# Nanobody substitutions at an interface with ribosome-binding factor A

The target is ribosome-binding factor A from Chloroflexota.

Target sequence: MVERIKTILSELLLREIEDPRLQQVTITDVKLDNEISYANIYVNALGDENRRQEVMAGLERAKGFLRRELGKRIRVRSVPALIFHWDATLEYGERINRLIDSLDIPPETEDDRDEFEPDELD

Starting nanobody (numbered sequentially along the chain): EVQLQASGGGLVQAGGSLRLSCAASGRTSSIYSTAWFRQAPGKEREFVTAIDVEIGARSYTDSVKGRFTISRDNAKNTVYLEMNSLKPEDTAVYYCATTTSDLDYYDYDEKNFDYWGQGTQVTVSS

In silico complex, binder last:
């Protein structure tokens, strides 16, 4: 279910919305509650704090559309409400801590989301 | 306080194309989404497609996806429907309509649309 929601929302953002605030936004994770009442959608995009604010505002503006199209595609009786979160984990902290814990290895240049490589950091 | 003018209908052979226009006047800054509905003879009016005029988010009913394209020109307060690969089943009166509020996750039900244009006839011959 979470992978379907992630795929559907990613396609909608890529193909069906023309808002400049929402171009090149990546969905990094989706989490559902046990009752499927809420979908927590984690997102990121390259840029500074102004970019983050643009993305989050654009997602809030598009929330109704995204939820409607999601409901049409997953065909459930109750479509989960969408809650958007900024995912800052790509930038620092947790990646550096993992590298430190696993010994001195060259830092990776960035998360390789463009081809679904099996060596994603987790 | 929004007035809509739908135009561009006509007679076309199957496989052909038409472009419909929905020009808005009045309090056009209040428009949230513009949609096309259609009503075939003896049938209920049904949703075809919609566009959010601010963010360009587009929605289509399954039977027209890939064949119809909705777009907007906000400078002219006009929404367009390009209809390609037309089929006899597409024969209907086409109406444009607007809502002034986000419908959230609810369907594009005609009851949720505040302002309606007069229809334009599209006839697709076999």
């Amino acid at each position: 279910m979470v992978e379907r929601i992630k795929t559907i929302l990613s396609e909608l953002l890529l193909r069906e919305i023309e808002d400049p605030r929402l171009q090149q936004v990546t969905i990094t994770d989706v989490k559902l509650d046990n009752e499927i009442s809420y979908a927590n959608i984690y997102v990121n995009a390259l840029g500074d704090e102004n970019r983050r604010q643009e993305v989050m505002a654009g997602l809030e503006r598009a929330k109704g559309f995204l939820r409607r199209e999601l409901g049409k595609r997953i065909r459930v009786r109750s479509v989960p409400a969408l809650i958007f979160h900024w995912d800052a984990t790509l930038e620092y902290g947790e990646r550096i801590n993992r590298l430190i814990d696993s010994l001195d290895i060259p830092p990776e240049t960035e998360d390789d989301r463009d081809e679904f490589e099996p060596d994603e950091l987790d | 306080e929004v007035q809509l003018q739908a135009s561009g209908g006509g007679l076309v052979q199957a496989g052909g194309s038409l472009r419909l226009s929905c020009a808005a006047s009045g309090r056009t800054s209040s428009i949230y989404s513009t949609a096309w509905f259609r009503q075939a003879p003896g049938k209920e009016r049904e949703f075809v497609t919609a566009i959010d005029v601010e963010i360009g988010a587009r929605s289509y009913t399954d039977s027209v996806k890939g064949r119809f394209t909705i777009s907007r020109d906000n400078a002219k307060n006009t929404v367009y429907l390009e209809m390609n690969s037309l089929k006899p089943e597409d024969t209907a009166v086409y109406y444009c309509a607007t809502t002034t509020s986000d419908l959230d996750y609810y369907d594009y039900d005609e009851k949720n649309f505040d302002y309606w244009g007069q229809g334009t006839q599209v006839t697709v011959s076999s």

All structures and binding effects here are model predictions, and experiments might show otherwise.

## CDR3 and the contacts around target R61

Round 1 introduces Y105T/Y106Q into the binder's CDR3, where Y105 rests against target R67 and Y106 grazes target R68. The complex with this variant is likely tighter than with the starting design, so it becomes the incumbent, the best design so far. T105 and Q106 keep the same contacts, and binder R58 gains packing against target E16. Smaller polar residues may fit more easily beside these arginines, although the contacts change too little to establish this.

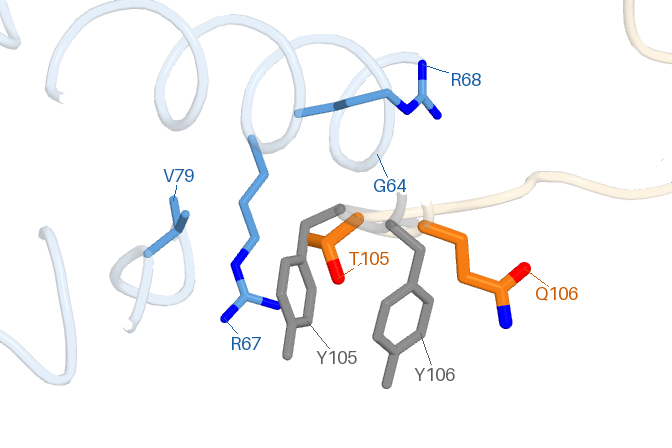
Y105T/Y106Q beside target G64, R67, R68 and V79, with old side chains in gray, new ones in orange and target residues in blue. Each close-up shows one of several predicted models, with close polar atoms joined by dashes; only those that persist from model to model count as bonds in the text.

Round 2 tests Y32R/A57V. In CDR1, Y32 packs against target R61 and hydrogen-bonds to it, while A57 in CDR2 lies on target F65. Predicted affinity falls relative to the incumbent, and the pair is dropped. V57 additionally reaches target I17, but R32 brings a positive charge close to R61, and binder R58 loses its hydrogen bonds to the backbone of target R15 and E16. Charge repulsion, displacement of CDR2 by the larger valine, or both could be responsible.

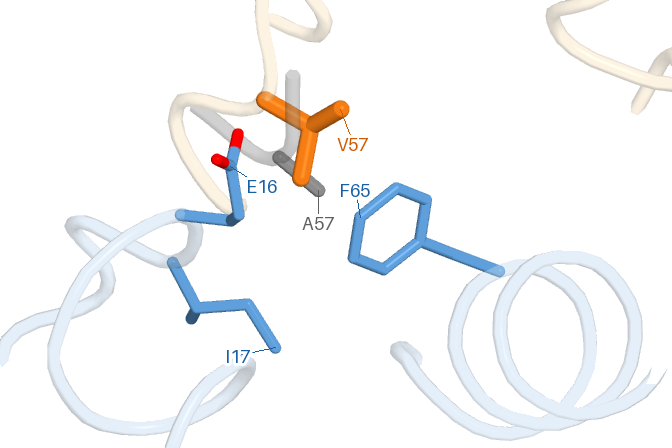
A57V with target E16, I17 and F65.

Round 3 applies D52N/E54D/G56S to CDR2. Binder D52 and E54 form salt bridges with target R61, E54 also pairs with target R21, and G56 brushes target E16, I17 and E18. Relative to the incumbent, these substitutions make the predicted interaction much weaker. No reliable binding arrangement emerges. Neutralizing one acid and shortening the other plausibly undermines the pairing with R61, though serine might also crowd a site suited to glycine.

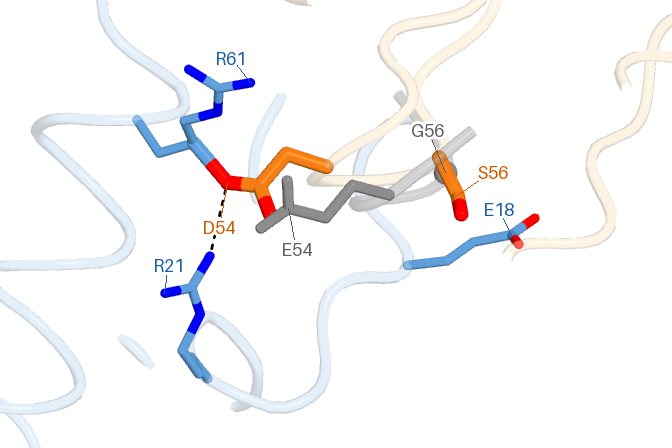
E54D and G56S with target E18, R21 and R61.

Round 4 makes Y32E/D52Q, replacing the binder tyrosine that lies against target R61 and an aspartate that pairs with it. The combination likely disfavors complex formation to a large degree and is discarded. E32 finds no stable partner, Q52 only skims target F65, and contacts with target R21 and R68 are lost elsewhere. An acid at position 32 apparently cannot make up for the ring and the original salt bridge together.

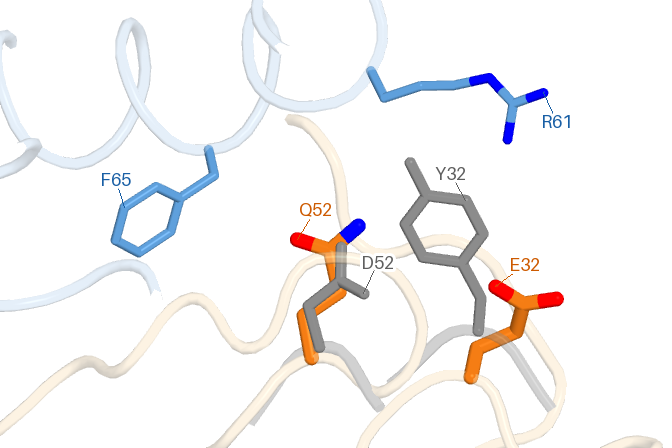
D52Q and Y32E with target R61 and F65.

Round 5 examines I55G/Y108F. Binder I55 nestles against target I17, D19, R61 and A62, with backbone hydrogen bonds to target E18 and D19. Binder Y108 packs against and hydrogen-bonds to target R68. The variant's complex is likely far looser than the incumbent's, and it cannot be modelled with confidence. Glycine removes a hydrophobic side chain and makes the backbone more flexible, which seems a greater disturbance than losing the tyrosine hydroxyl, although this round cannot separate them.

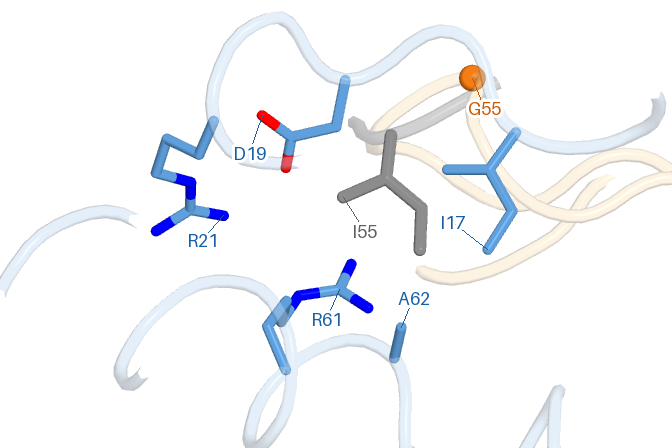
I55G, laid onto the earlier design's pose, with target I17, D19, R21, R61 and A62.

## The loops facing target R68 and R61

Round 6 introduces L103V/D104K into CDR3, where L103 lightly touches target R68 and D104 has a backbone hydrogen bond with it. For this variant, predicted affinity rises, and it becomes the incumbent. V103 now makes the backbone bond to R68, while K104 has no persistent contact. Binder E54 loses its salt bridge to target R21, T105 its packing on target R67, and Y108 its hydrogen bond to R68. The loop may settle more favorably, but the contacts do not explain the gain.

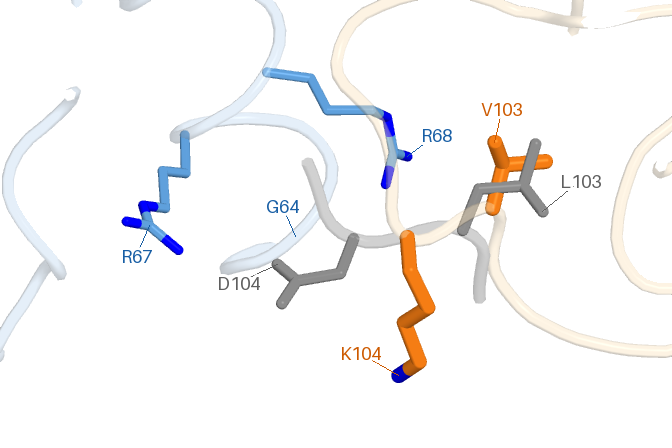
D104K and L103V with target G64, R67 and R68.

Round 7 combines Y32E/I55Y/R58N. Binder Y32 and I55 both lie against target R61, while binder R58 forms salt bridges with target E16 and E18 and hydrogen bonds with the backbone of R15 and E16. The substitutions make the modelled interaction much weaker than the incumbent's, leaving no dependable placement of the nanobody. Asparagine cannot supply the charge that complements the two glutamates, tyrosine may be too bulky at 55, and position 32 loses its ring. Any of these could account for the result.

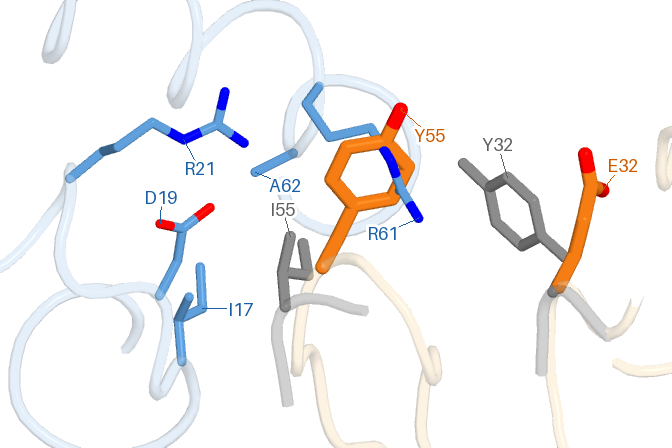
I55Y and Y32E, laid onto the earlier design's pose, with target I17, D19, R21, R61 and A62.

Round 8 tests Y32R/V103R/Y108I. Binder Y32 contacts target R61, V103 bonds through its backbone to target R68, and Y108 now only grazes R68. This set likely disfavors complex formation strongly, and the incumbent stands. The variant has no trustworthy docked structure. Two added arginines facing the target's own arginines suggest repulsion, though the ring lost at 108 may also matter.

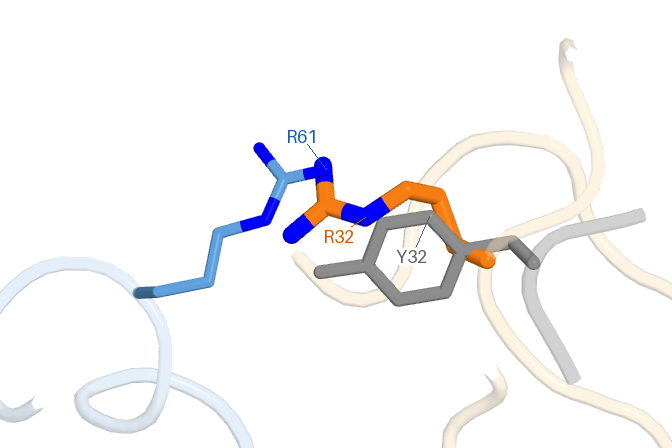
Y32R with target R61.

Round 9 makes Y32Q/I55K, again altering the binder tyrosine on target R61 and the isoleucine against target D19, R61 and A62. The resulting complex is likely far looser than the incumbent's, and its geometry is uncertain. Lysine could in principle pair with D19, but it would also bring positive charge toward R61 at a site that seems to prefer a nonpolar group. Glutamine, meanwhile, lacks the flat ring that lay against that arginine.

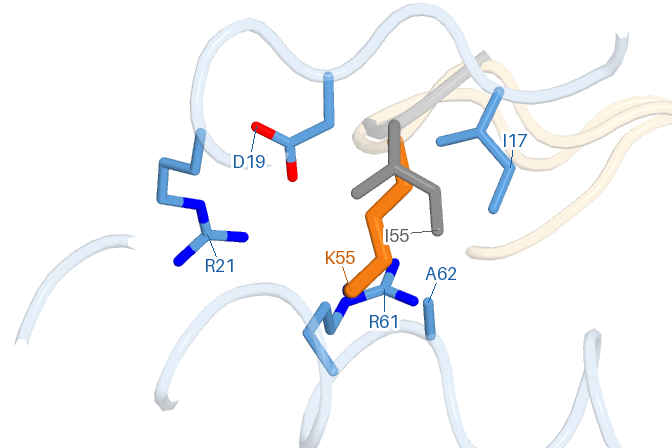
I55K, laid onto the earlier design's pose, with target I17, D19, R21, R61 and A62.

## The span of CDR3 and its neighboring loops

Round 10 tests D102E/E110P in CDR3. Binder D102 forms a salt bridge with target R68, whereas E110 has no lasting target contact. Predicted affinity stays about level with the incumbent, which is retained. E102 preserves the salt bridge and P110 remains out of contact, suggesting that either acid serves at 102 and that 110 tolerates proline.

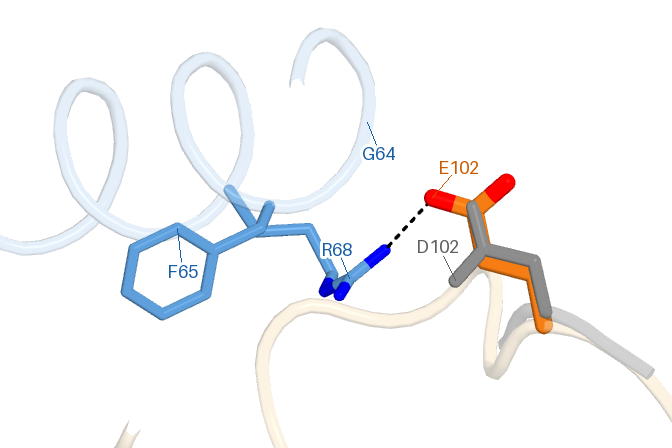
D102E with target G64, F65 and R68.

Round 11 applies Y32F/D102E/N112D. Binder Y32 packs against and hydrogen-bonds to target R61, D102 pairs with target R68, and N112 makes no steady contact. Relative to the incumbent, the three make the predicted interaction stronger, and all are carried forward. F32 keeps the packing without the hydrogen bond, E102 only brushes target G64, F65 and R68, and D112 stays out of contact. Binder T105 gains a backbone hydrogen bond to R68 and Y108 packs against it, while binder S59 loses its bond to target K72. The ring at 32 thus seems to matter more than its hydroxyl. Added negative charge may also suit this basic surface, but no single substitution can be credited.

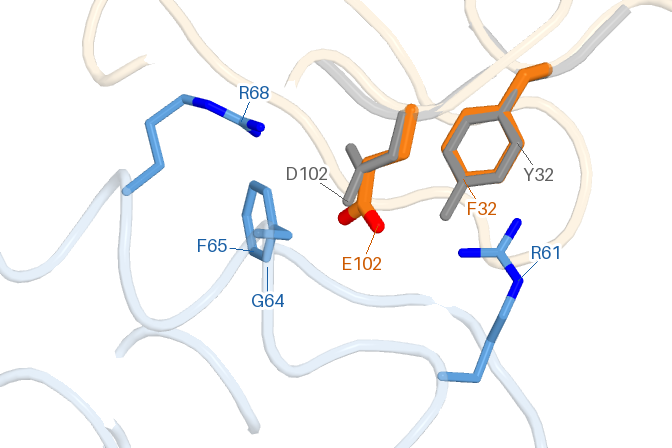
D102E and Y32F with target R61, G64, F65 and R68.

Round 12 examines K104R/Y108F. Binder K104 glances off target R68, and Y108 both packs against it and, in this incumbent, hydrogen-bonds to it. The pair likely leaves complex formation essentially unaffected and is not adopted. R104 remains peripheral, and F108 retains the packing. The hydroxyl at 108 therefore appears dispensable, which points to I55G as the likelier cause of the loss in round 5.

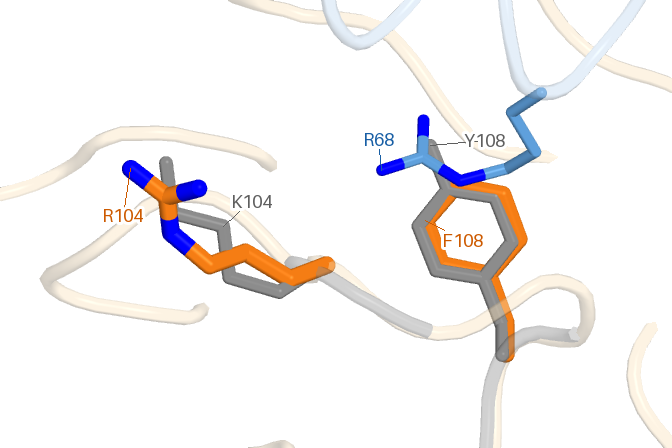
Y108F and K104R with target R68.

Round 13 reverses two CDR3 charges with D109R/K111E, at positions that make no stable contact with the target. The complex is likely about as tight as the incumbent's, and the incumbent stays. Neither new residue engages the target, and the net charge is unchanged, which probably explains the indifference.

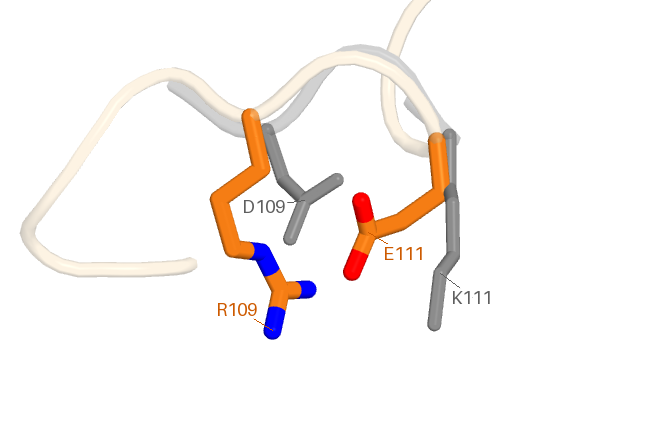
D109R and K111E, with no target residue near enough to be drawn.

Round 14 makes E102Q/T105Y. Binder E102 lightly touches target G64, F65 and R68, and T105 has a backbone hydrogen bond with R68. Predicted affinity falls sharply relative to the incumbent, so both are rejected. Q102 skims target R61, G64 and F65. Y105 packs against and hydrogen-bonds to target R67 in place of the bond to R68, and binder R58 loses packing on target E18. The acid may have helped electrostatically even without a salt bridge, or the restored tyrosine may shift the loop, a reading consistent with round 1.

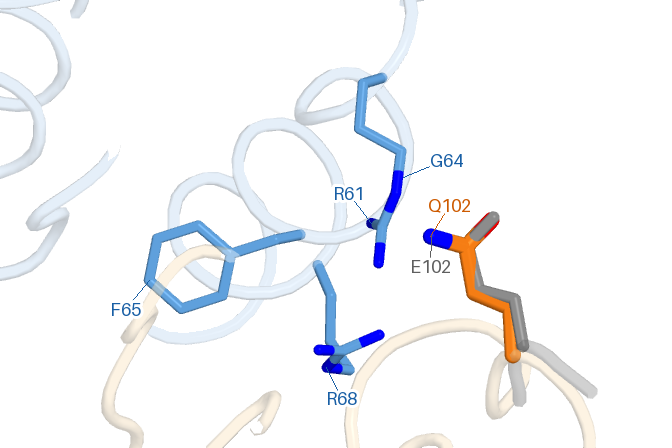
E102Q with target R61, G64, F65 and R68.

Round 15 tests F32K/I55M. Binder F32 rests on target R61, and I55 packs against target D19, R61 and A62 while bonding to the backbone of E18 and D19. The pair makes the modelled interaction much weaker than the incumbent's and is set aside. M55 reproduces the isoleucine's contacts, whereas K32 has no steady partner. Exchanging a ring for a positive charge near R61 is the more evident cause, although a cost from the flexible methionine cannot be excluded.

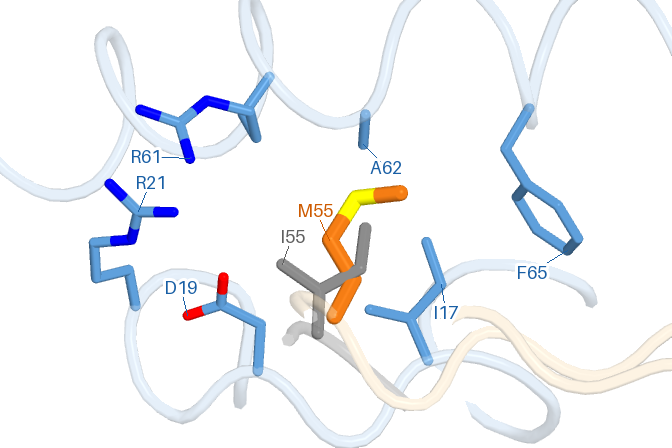
I55M with target I17, D19, R21, R61, A62 and F65.

## The interface as a whole

The best design is that of round 11, carrying Y32F/D102E/L103V/D104K/Y105T/Y106Q/N112D. Its interface is modelled with confidence, and its predicted binding is far better than that of the starting nanobody.

Final sequence: EVQLQASGGGLVQAGGSLRLSCAASGRTSSIFSTAWFRQAPGKEREFVTAIDVEIGARSYTDSVKGRFTISRDNAKNTVYLEMNSLKPEDTAVYYCATTTSEVKTQDYDEKDFDYWGQGTQVTVSS

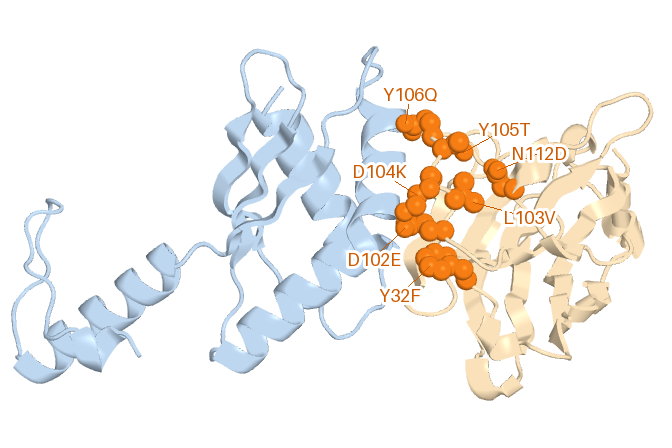
The final complex, with the target in pale blue, the binder in pale orange and side chains that differ from the start as orange spheres.

The predictions favor surrounding target R61 with an aromatic ring at binder position 32, acids at 52 and 54, and a hydrophobic residue such as isoleucine at 55, whose backbone pairs with target E18 and D19. They also favor retaining the small A57 against target F65, and binder R58 and framework R72 opposite the acidic patch at target E16 and E18. At target R68, the preferred CDR3 offers hydrogen bonds from V103, T105 and Q106, a tyrosine or phenylalanine ring at 108, and an acid nearby at 102. Binder positions 109 to 111 appear permissive.

Because substitutions always came in groups, these preferences remain inferences. The predictions argue against charged or amide side chains at binder position 32, neutralizing 52, 58 or 102, placing glycine, tyrosine or lysine at 55, and restoring tyrosine at 105. Positive charge aimed at target R61 or R68 also appears unfavorable, although it is tolerated at the peripheral position 104.